DJ-1/PfpI family protein, from bacteria, sequence of the target: GNPGPTSTLVADCVQARPEDYDALLIPGGRAPEYRGRNGQVLALVRDFDAARKPVAAVCHGAQLLAAAGVLQGRACSAYPACAPEVRLAGGEYVDLPPDQAHVDGHLVTAPAWPAHPAWLARFLEALGTRISH
Starting 84-residue minibinder: MRIFVWYAERGKYSFLFIYDEDAGVLRVFPYRGASVEDLAREITRYVLERGRPPVEIEALNPRYRPVVERIRRRYEELLAEALQ

The two are predicted to dock like this:
Amino acid sequence: GNPGPTSTLVADCVQARPEDYDALLIPGGRAPEYRGRNGQVLALVRDFDAARKPVAAVCHGAQLLAAAGVLQGRACSAYPACAPEVRLAGGEYVDLPPDQAHVDGHLVTAPAWPAHPAWLARFLEALGTRISH
Amino acid sequence: MRIFVWYAERGKYSFLFIYDEDAGVLRVFPYRGASVEDLAREITRYVLERGRPPVEIEALNPRYRPVVERIRRRYEELLAEALQ
Repeated sequence: GNPGPTSTLVADCVQARPEDYDALLIPGGRAPEYRGRNGQVLALVRDFDAARKPVAAVCHGAQLLAAAGVLQGRACSAYPACAPEVRLAGGEYVDLPPDQAHVDGHLVTAPAWPAHPAWLARFLEALGTRISH
Repeated sequence: MRIFVWYAERGKYSFLFIYDEDAGVLRVFPYRGASVEDLAREITRYVLERGRPPVEIEALNPRYRPVVERIRRRYEELLAEALQ
């Protein structure tokens, strides 16, 4: 028999509570820009980060991390055009090939959709550690 | 609308990462001891519940490609049977 689904990952965070989820996954695309202006979404990002739960962002998803103020002193990959925003938020932009991901603690970031496999693999490692504890 | 499915293994678990492009939602399904048949059935159920959108089933790492090919083939058989 298979276990049922684990905790739902949050990709649309308006009513999500951190205690209900194991990790936060922030996809790319245009949605992250408008999410960065939603105070509830920013608070959710901060709560997951403070709880040291895995937070994963790809492509433009890093804009949400920057807006939430969780990048100070941390390395972050992102869509290359987002590099100035990462730096302005106090982060170190990591310039990666488009198919690679970067890990800084519980933060898992990647520049583009070709990195999905690497990004999810690193995310799974972080999530697996969380589940094992 | 497309559904992306990535397969991976870690420890005792097999994982399906199912990304619904339109909803922007990634769901993580861990399984212990699941067979190719079990995983293919889970994907089929998921797809049928959502109106049979196009599905891409991929290995998260090239090492899983042989097992993913078996899952995909079985999924295609199950989907065809369900549509009879």
Nothing here was measured in a lab: a structure prediction model supplied every pose, and its judgement of the interface decided whether each change counted as a gain or a loss.

## Variant 1: P30→L

The first variant carried a single mutation in the binder's third strand, P30→L, and performed on a par with the parent sequence in silico. P30 had packed against T6 of the target. L30 made no steady contact, while the pose shifted and the binder's F15 picked up the target's L127. That new contact may have offset the lost one. The parent sequence stayed as it was, with P30.

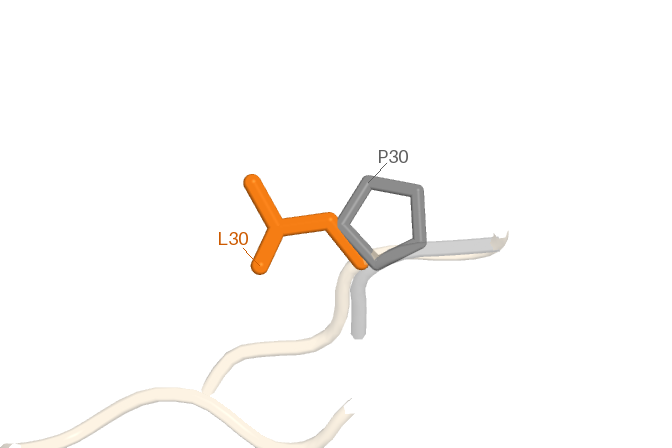
Close-up of P30→L, with the old side chain in gray and the new one in orange, and the old binder laid onto the new pose; no target residue (these would be blue) is close enough to be drawn. Only one of the repeated predictions is pictured each time, with dashes for its possible hydrogen bonds; the text goes by what most predictions agree on, which may be fewer bonds.

## Variant 2: F17→L, V28→F, F29→I

This triple variant, with F17→L on strand 2 and V28→F and F29→I on strand 3, underperformed the parent sequence in silico. In the parent, F17 packed on target L120 and L124, V28 packed on target L9, and F29 had no steady partner. The variant could not be placed reliably, so its new contacts are unknown. Leucine is smaller than phenylalanine and has no ring, so F17→L may have left the target's leucines less well covered, but the three mutations cannot be separated.

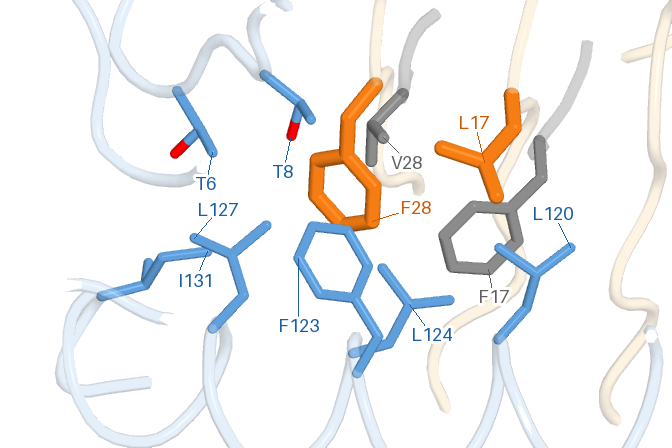
Close-up of V28→F and F17→L, with target residues T6, T8, L120, F123, L124, L127 and I131.

## Variant 3: F15→M, L26→A, R27→F

F15→M on strand 2 was combined with L26→A and R27→F on strand 3, and the variant underperformed in silico. F15 had packed on the target's L124 and L26 on its L25, while R27 touched nothing steadily. No trustworthy pose came back for the variant. Alanine keeps very little of leucine's side chain, so a loss of greasy contact at position 26 is a plausible contributor, though not an isolated one.

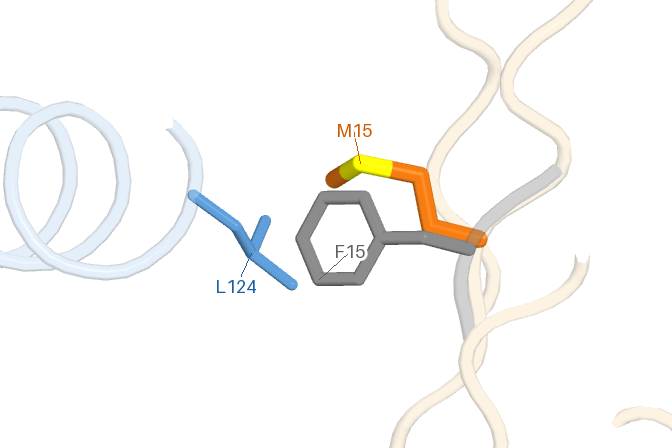
Close-up of F15→M, the variant laid onto the earlier design's pose, with target residue L124.

## Variant 4: L26→V

Here L26→V stood alone, and it too underperformed the parent sequence in silico. Because nothing else changed, the loss belongs to this mutation. L26 had packed on target L25; the model gave no dependable position for V26. Valine is just as hydrophobic in character but shorter, so it probably fills the space beside the target less well.

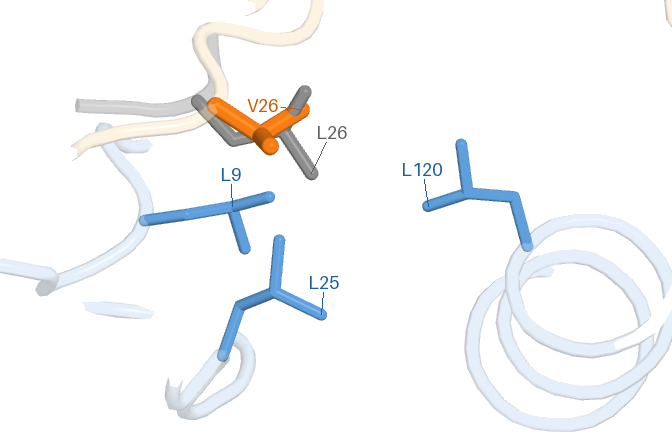
Close-up of L26→V, the variant laid onto the earlier design's pose, with target residues L9, L25 and L120.

## Variant 5: F17→L, P30→E, Y31→F

With F17→L on strand 2 and P30→E and Y31→F on strand 3, this variant underperformed in silico. The parent's F17 covered target L120 and L124, P30 packed on target T6, and Y31 made only a slight contact with target N2. The new pose was too uncertain to interpret. F17→L had already appeared in a losing variant, and the same inference fits: less bulk and no ring against the two leucines. The other two mutations may have contributed.

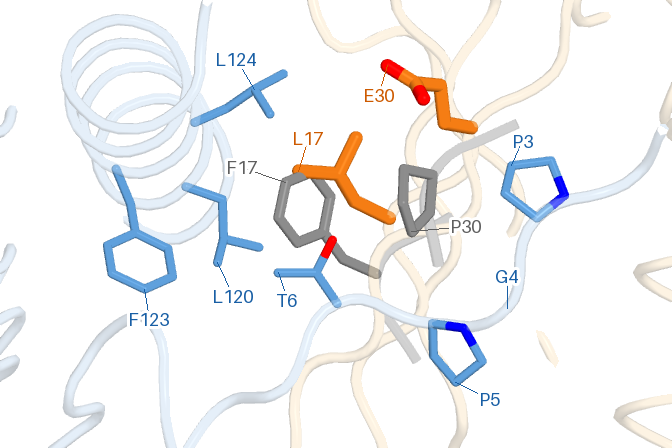
Close-up of P30→E and F17→L, with target residues P3, G4, P5, T6, L120, F123 and L124.

## Variant 6: V28→L, L60→T

V28→L on strand 3 and L60→T in a loop together underperformed the parent sequence in silico. V28 had packed on target L9, and L60 had sat against P117, L120 and A121 of the target. The variant's contacts could not be read with confidence. Threonine is smaller and more polar than leucine, which probably suits that hydrophobic trio poorly, but V28→L may share the blame.

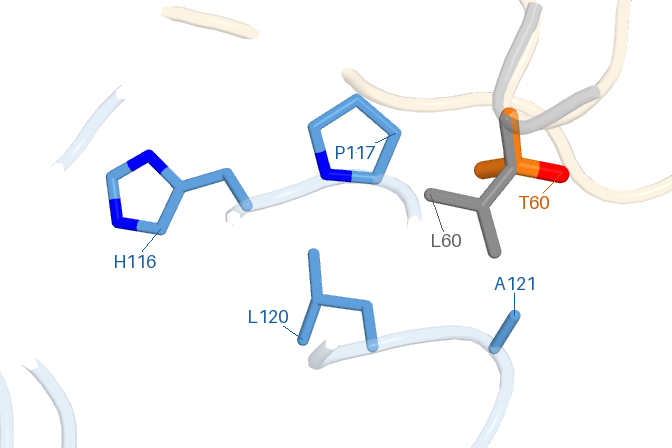
Close-up of L60→T, the variant laid onto the earlier design's pose, with target residues H116, P117, L120 and A121.

## Variant 7: R10→D, R32→A, V67→L

This variant joined R10→D on strand 1, R32→A in a loop and V67→L on helix 2, and it underperformed in silico. Only R10 had steady target contacts in the parent, packing on L124 and E125. How the variant would sit remained unclear. Aspartate puts a negative charge where the target already has one at E125, so repulsion is a reasonable inference, although the three mutations were never separated.

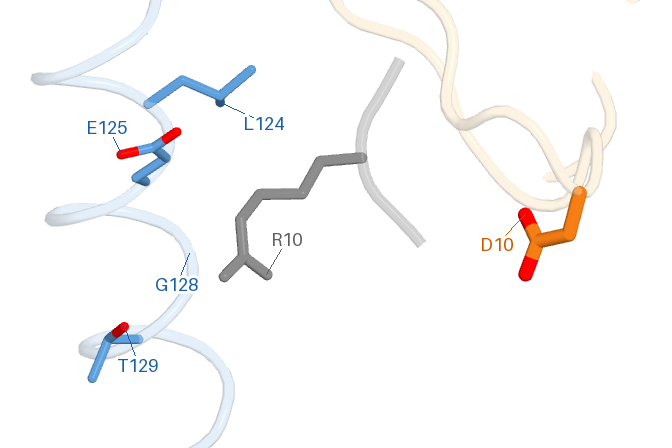
Close-up of R10→D, the variant laid onto the earlier design's pose, with target residues L124, E125, G128 and T129.

## Variant 8: R10→N, F17→I, L60→F

R10→N on strand 1, F17→I on strand 2 and L60→F in the loop made up a variant that underperformed in silico. All three positions were in use: R10 against target L124 and E125, F17 against L120 and L124, L60 against P117, L120 and A121. No pose was firm enough to show what replaced those contacts. Isoleucine, like leucine before it, lacks the aromatic ring of F17, which may be part of the problem.

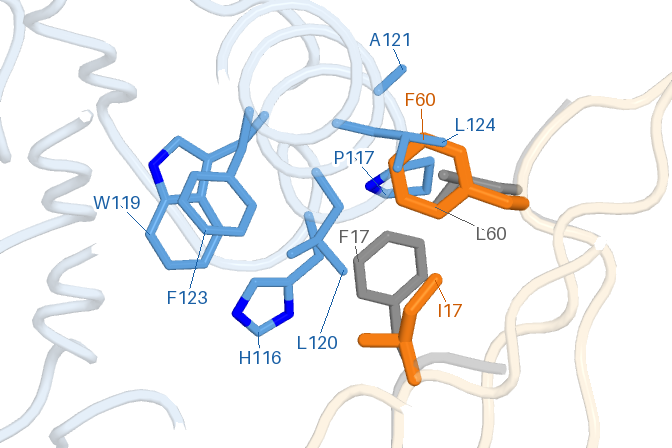
Close-up of L60→F and F17→I, the variant laid onto the earlier design's pose, with target residues H116, P117, W119, L120, A121, F123 and L124.

## Variant 9: W6→Y, E21→Q, P30→R

W6→Y on strand 1, E21→Q in a loop and P30→R on strand 3 together outperformed the parent sequence in silico. W6 had packed on target H116 and L120; Y6 kept both and added P117. Q21 gained a slight contact with target W113, whereas R30 gave up P30's packing on T6, and the pose shifted. Tyrosine pairs an aromatic ring with a polar hydroxyl, which may suit a mix of histidine and hydrophobic neighbors. The gain belongs to the trio, and all three mutations entered the new parent sequence.

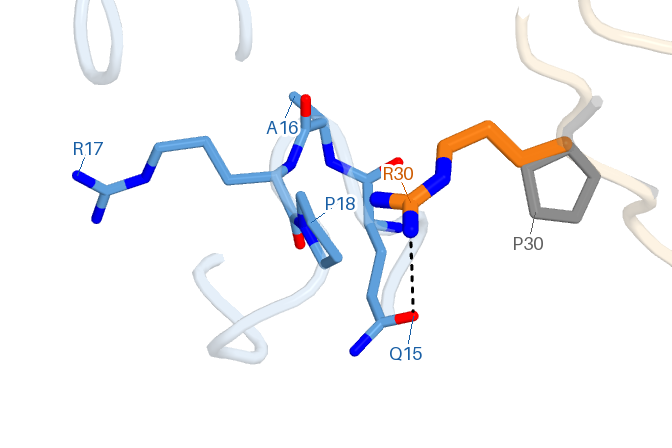
Close-up of P30→R, the old binder laid onto the new pose, with target residues Q15, A16, R17 and P18.

## Variant 10: P53→R

A lone loop mutation, P53→R, outperformed the parent sequence in silico, so the credit is its own. Yet neither P53 nor R53 made steady contact with the target. What changed was elsewhere: the binder's F17 and L26 both now packed on target L25. The contacts do not show how residue 53 brought that about. R53 was carried forward.

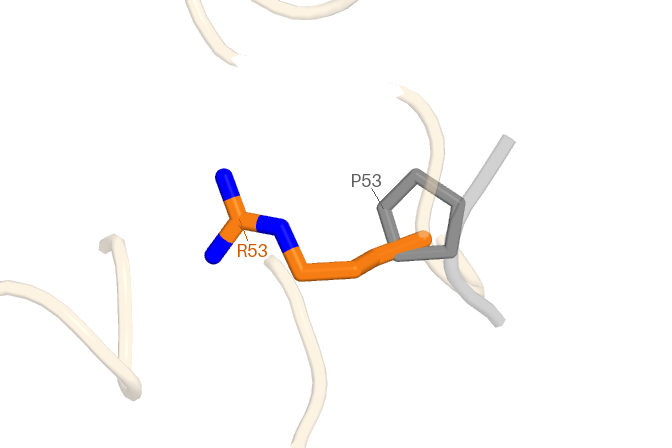
Close-up of P53→R, with no target residue close enough to be drawn.

## Variant 11: Y6→I, L26→F, G33→D

Y6→I on strand 1, L26→F on strand 3 and G33→D in a loop combined into a variant that underperformed by a wide margin in silico. In the parent, Y6 hydrogen-bonded to target H116 while packing on H116, P117 and L120. I6 kept the packing but lost the hydrogen bond, which an isoleucine side chain cannot make; this is a likely part of the loss. F26 traded target L25 for H116 and L120 while holding P27 and W119. L60 gained A121, but R10 lost E125 and F17 lost L25. Residue 33 had no steady contact either way.

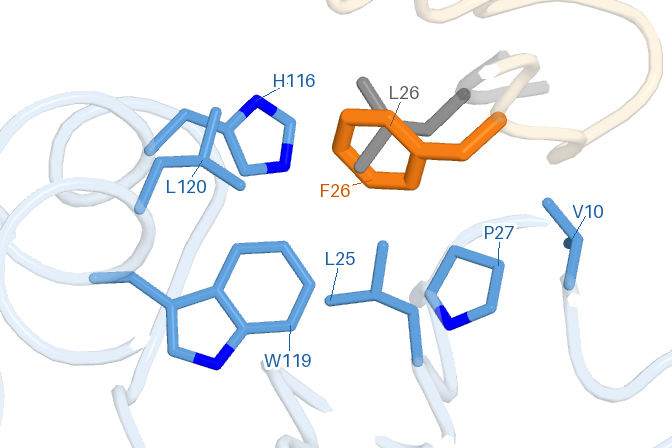
Close-up of L26→F, with target residues V10, L25, P27, H116, W119 and L120.

## Variant 12: Y6→I, F17→R, V25→Y

This variant paired Y6→I with F17→R on strand 2 and V25→Y on strand 3, and it fell far short of the parent sequence in silico. Y6 had its hydrogen bond and packing at H116, F17 packed on target L25, L120 and L124, and V25 only grazed target D12. The variant's pose was not reliable. A charged arginine among three leucines is a poor chemical match, which may explain part of the drop.

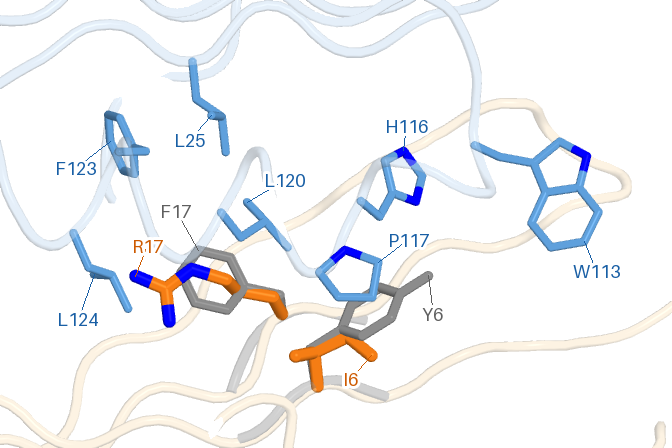
Close-up of F17→R and Y6→I, the variant laid onto the earlier design's pose, with target residues L25, W113, H116, P117, L120, F123 and L124.

## Variant 13: Y6→W, E42→D

Y6→W restored the starting residue on strand 1, alongside E42→D on helix 1, and the variant heavily underperformed in silico. W6 still packed on target H116, P117 and L120, but the hydrogen bond to H116 was gone, a probable cost. The pose also shifted: R10 lost target L124 and E125 and F17 lost L25, while L60 gained A121. Residue 42 made no steady contact before or after, which points toward position 6 without proving it.

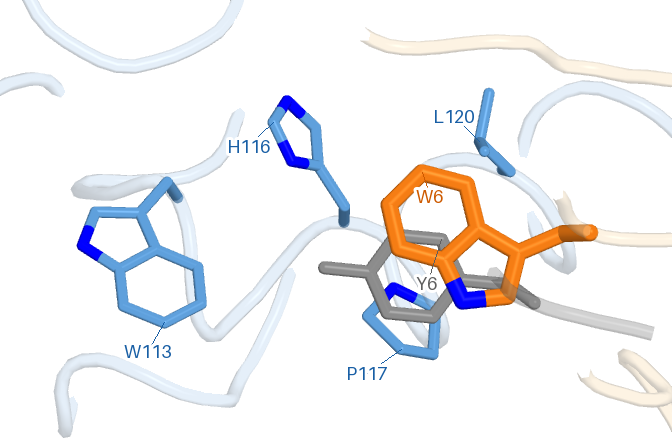
Close-up of Y6→W, with target residues W113, H116, P117 and L120.

## Variant 14: Y6→L, F17→Y, E58→L

Y6→L, F17→Y and E58→L, the last on strand 4, together underperformed by a large margin in silico. The parent's Y6 bonded to and packed around target H116, F17 covered L25, L120 and L124, and E58 had a slight contact with target P117. No confident arrangement emerged for the replacements. Leucine's side chain cannot replace tyrosine's hydrogen bond, which is one likely factor among three mutations.

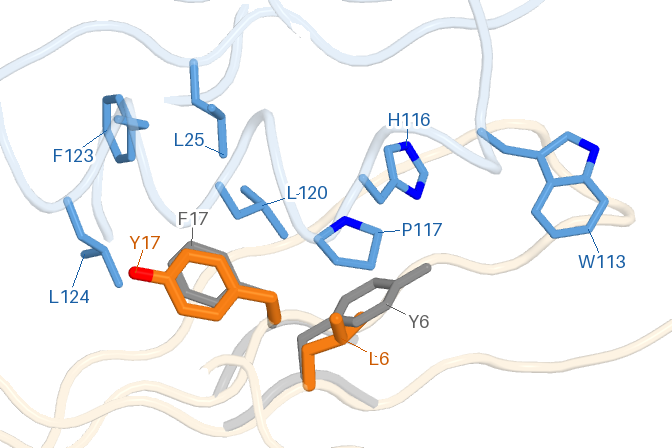
Close-up of Y6→L and F17→Y, the variant laid onto the earlier design's pose, with target residues L25, W113, H116, P117, L120, F123 and L124.

## Variant 15: R10→L, Y13→R, Q21→E

R10→L on strand 1, Y13→R on strand 2 and Q21→E in the loop gave a variant that outperformed the parent sequence in silico. R10 had hydrogen-bonded to the backbone of target L124 and packed on L124, E125 and G128. L10 packed on L127 and G128 instead, and leucine against leucine is a sensible hydrophobic match. R13 made a slight contact with target I131, E21 kept the weak touch on W113, and L26 let go of L25. Credit is shared, and all three mutations joined the parent sequence.

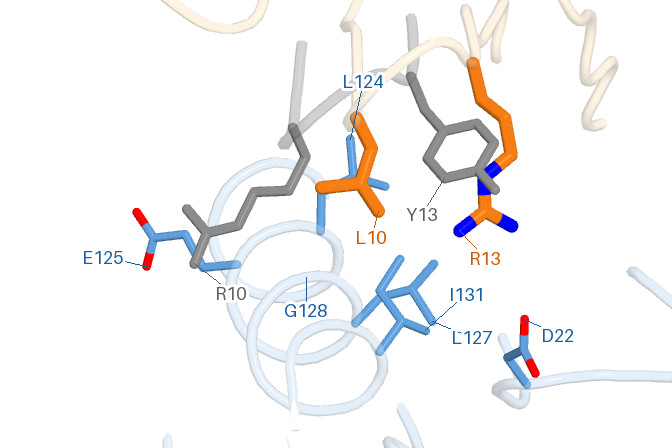
Close-up of R10→L and Y13→R, with target residues D22, L124, E125, L127, G128 and I131.

## Variant 16: L10→F, F15→Y

L10→F on strand 1 and F15→Y on strand 2 made a variant that underperformed markedly in silico. L10 had packed on target L127 and G128; F10 kept only G128. F15 had packed on target L124, and Y15 held nothing steadily once the pose shifted. The larger phenylalanine may not fit where leucine did, but this pair alone cannot say which mutation mattered more.

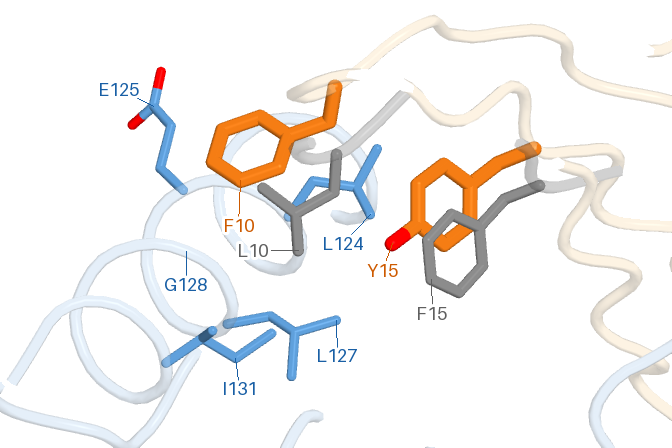
Close-up of L10→F and F15→Y, with target residues L124, E125, L127, G128 and I131.

## Variant 17: F4→H, S14→K

F4→H on strand 1 and S14→K on strand 2 together outperformed the parent sequence in silico. F4 had packed on target W113, and H4 did the same, perhaps because histidine is also aromatic. Neither S14 nor K14 had a steady target contact. The contacts therefore show what was preserved, not where the gain came from. Both mutations were carried forward.

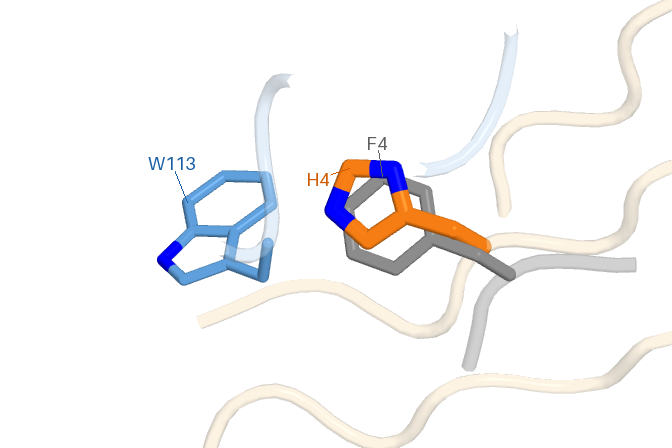
Close-up of F4→H, with target residue W113.

## Variant 18: Y6→W, Y19→W, R30→V

Y6→W on strand 1, Y19→W on strand 2 and R30→V on strand 3 produced a variant that underperformed by a wide margin in silico. W6 kept the packing on target H116, P117 and L120 but again lacked the hydrogen bond to H116, a likely contributor. W19 packed on target W113 and H116 just as Y19 had. V30 packed on T6, where R30 had lightly touched T6, S7 and T8. Meanwhile H4 and E21 both lost W113.

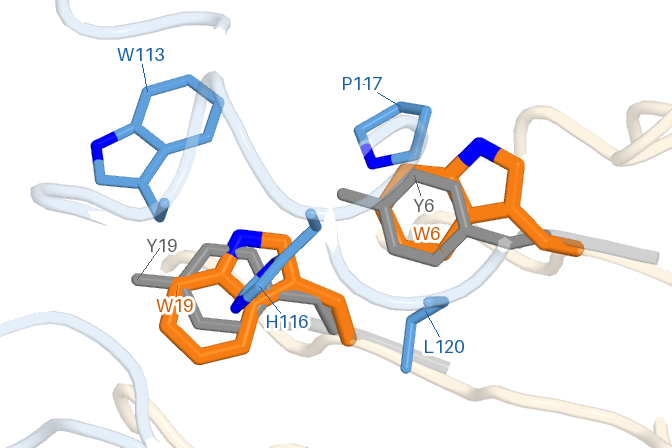
Close-up of Y6→W and Y19→W, with target residues W113, H116, P117 and L120.

## Variant 19: F15→Y

On its own, F15→Y matched the parent sequence in silico. Y15 packed on target L124 just as F15 had, so the retained aromatic ring probably suffices here. That makes L10→F the likelier culprit in the earlier pair, though the two may have interacted and the parent sequence had since changed. F15 was kept.

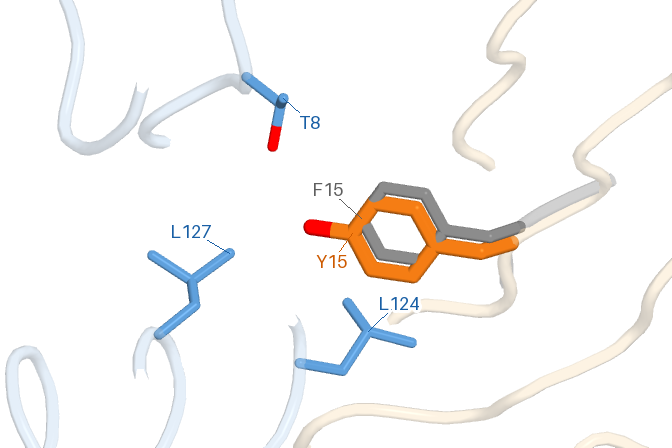
Close-up of F15→Y, with target residues T8, L124 and L127.

## The final design

The best design was the parent sequence set by F4→H and S14→K, predicted to outperform the starting minibinder by a wide margin: MRIHVYYAELGKRKFLFIYDEDAGVLRVFRYRGASVEDLAREITRYVLERGRRPVEIEALNPRYRPVVERIRRRYEELLAEALQ

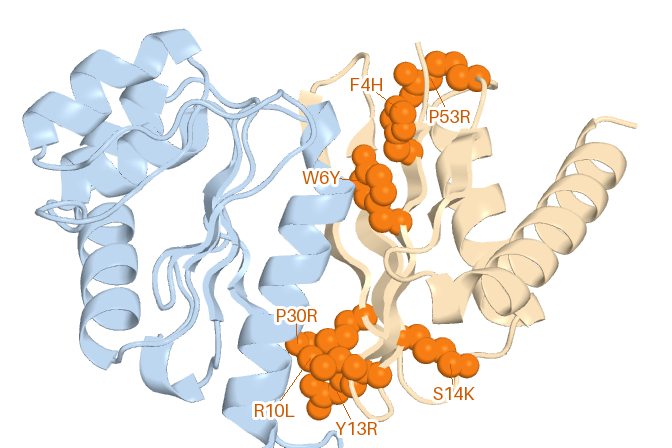
The whole final complex, with the target in pale blue, the binder in pale orange, and the side chains that differ from the start as orange spheres.

## What this target wants from a binder

The predictions favor a largely hydrophobic, partly aromatic surface laid against the target's helical residues from W113 to I131. Position 6 seems to want tyrosine, which packs on H116, P117 and L120 and hydrogen-bonds to H116; tryptophan, isoleucine and leucine there all featured in heavy losses, though always with other mutations. Position 17 favors phenylalanine against L120 and L124: leucine, isoleucine, arginine and tyrosine all appeared in losing combinations.

Leucine looks best at position 26, where valine alone was worse, and alanine and phenylalanine fared poorly in company. It also looks best at position 60, beside P117 and L120, and at position 10, near L127, G128 and I131. Position 15 accepts phenylalanine or tyrosine against L124. Near W113, histidine at 4 and tyrosine at 19 are favored, with less certainty.

Away from direct contact, arginine at 53 helped by itself for reasons the contacts leave open. Position 30 tolerated proline or leucine, and arginine there came with a gain. The main things to avoid are polar or charged side chains facing the leucines, an acid near E125, and swaps at position 6 that give up the hydrogen bond to H116.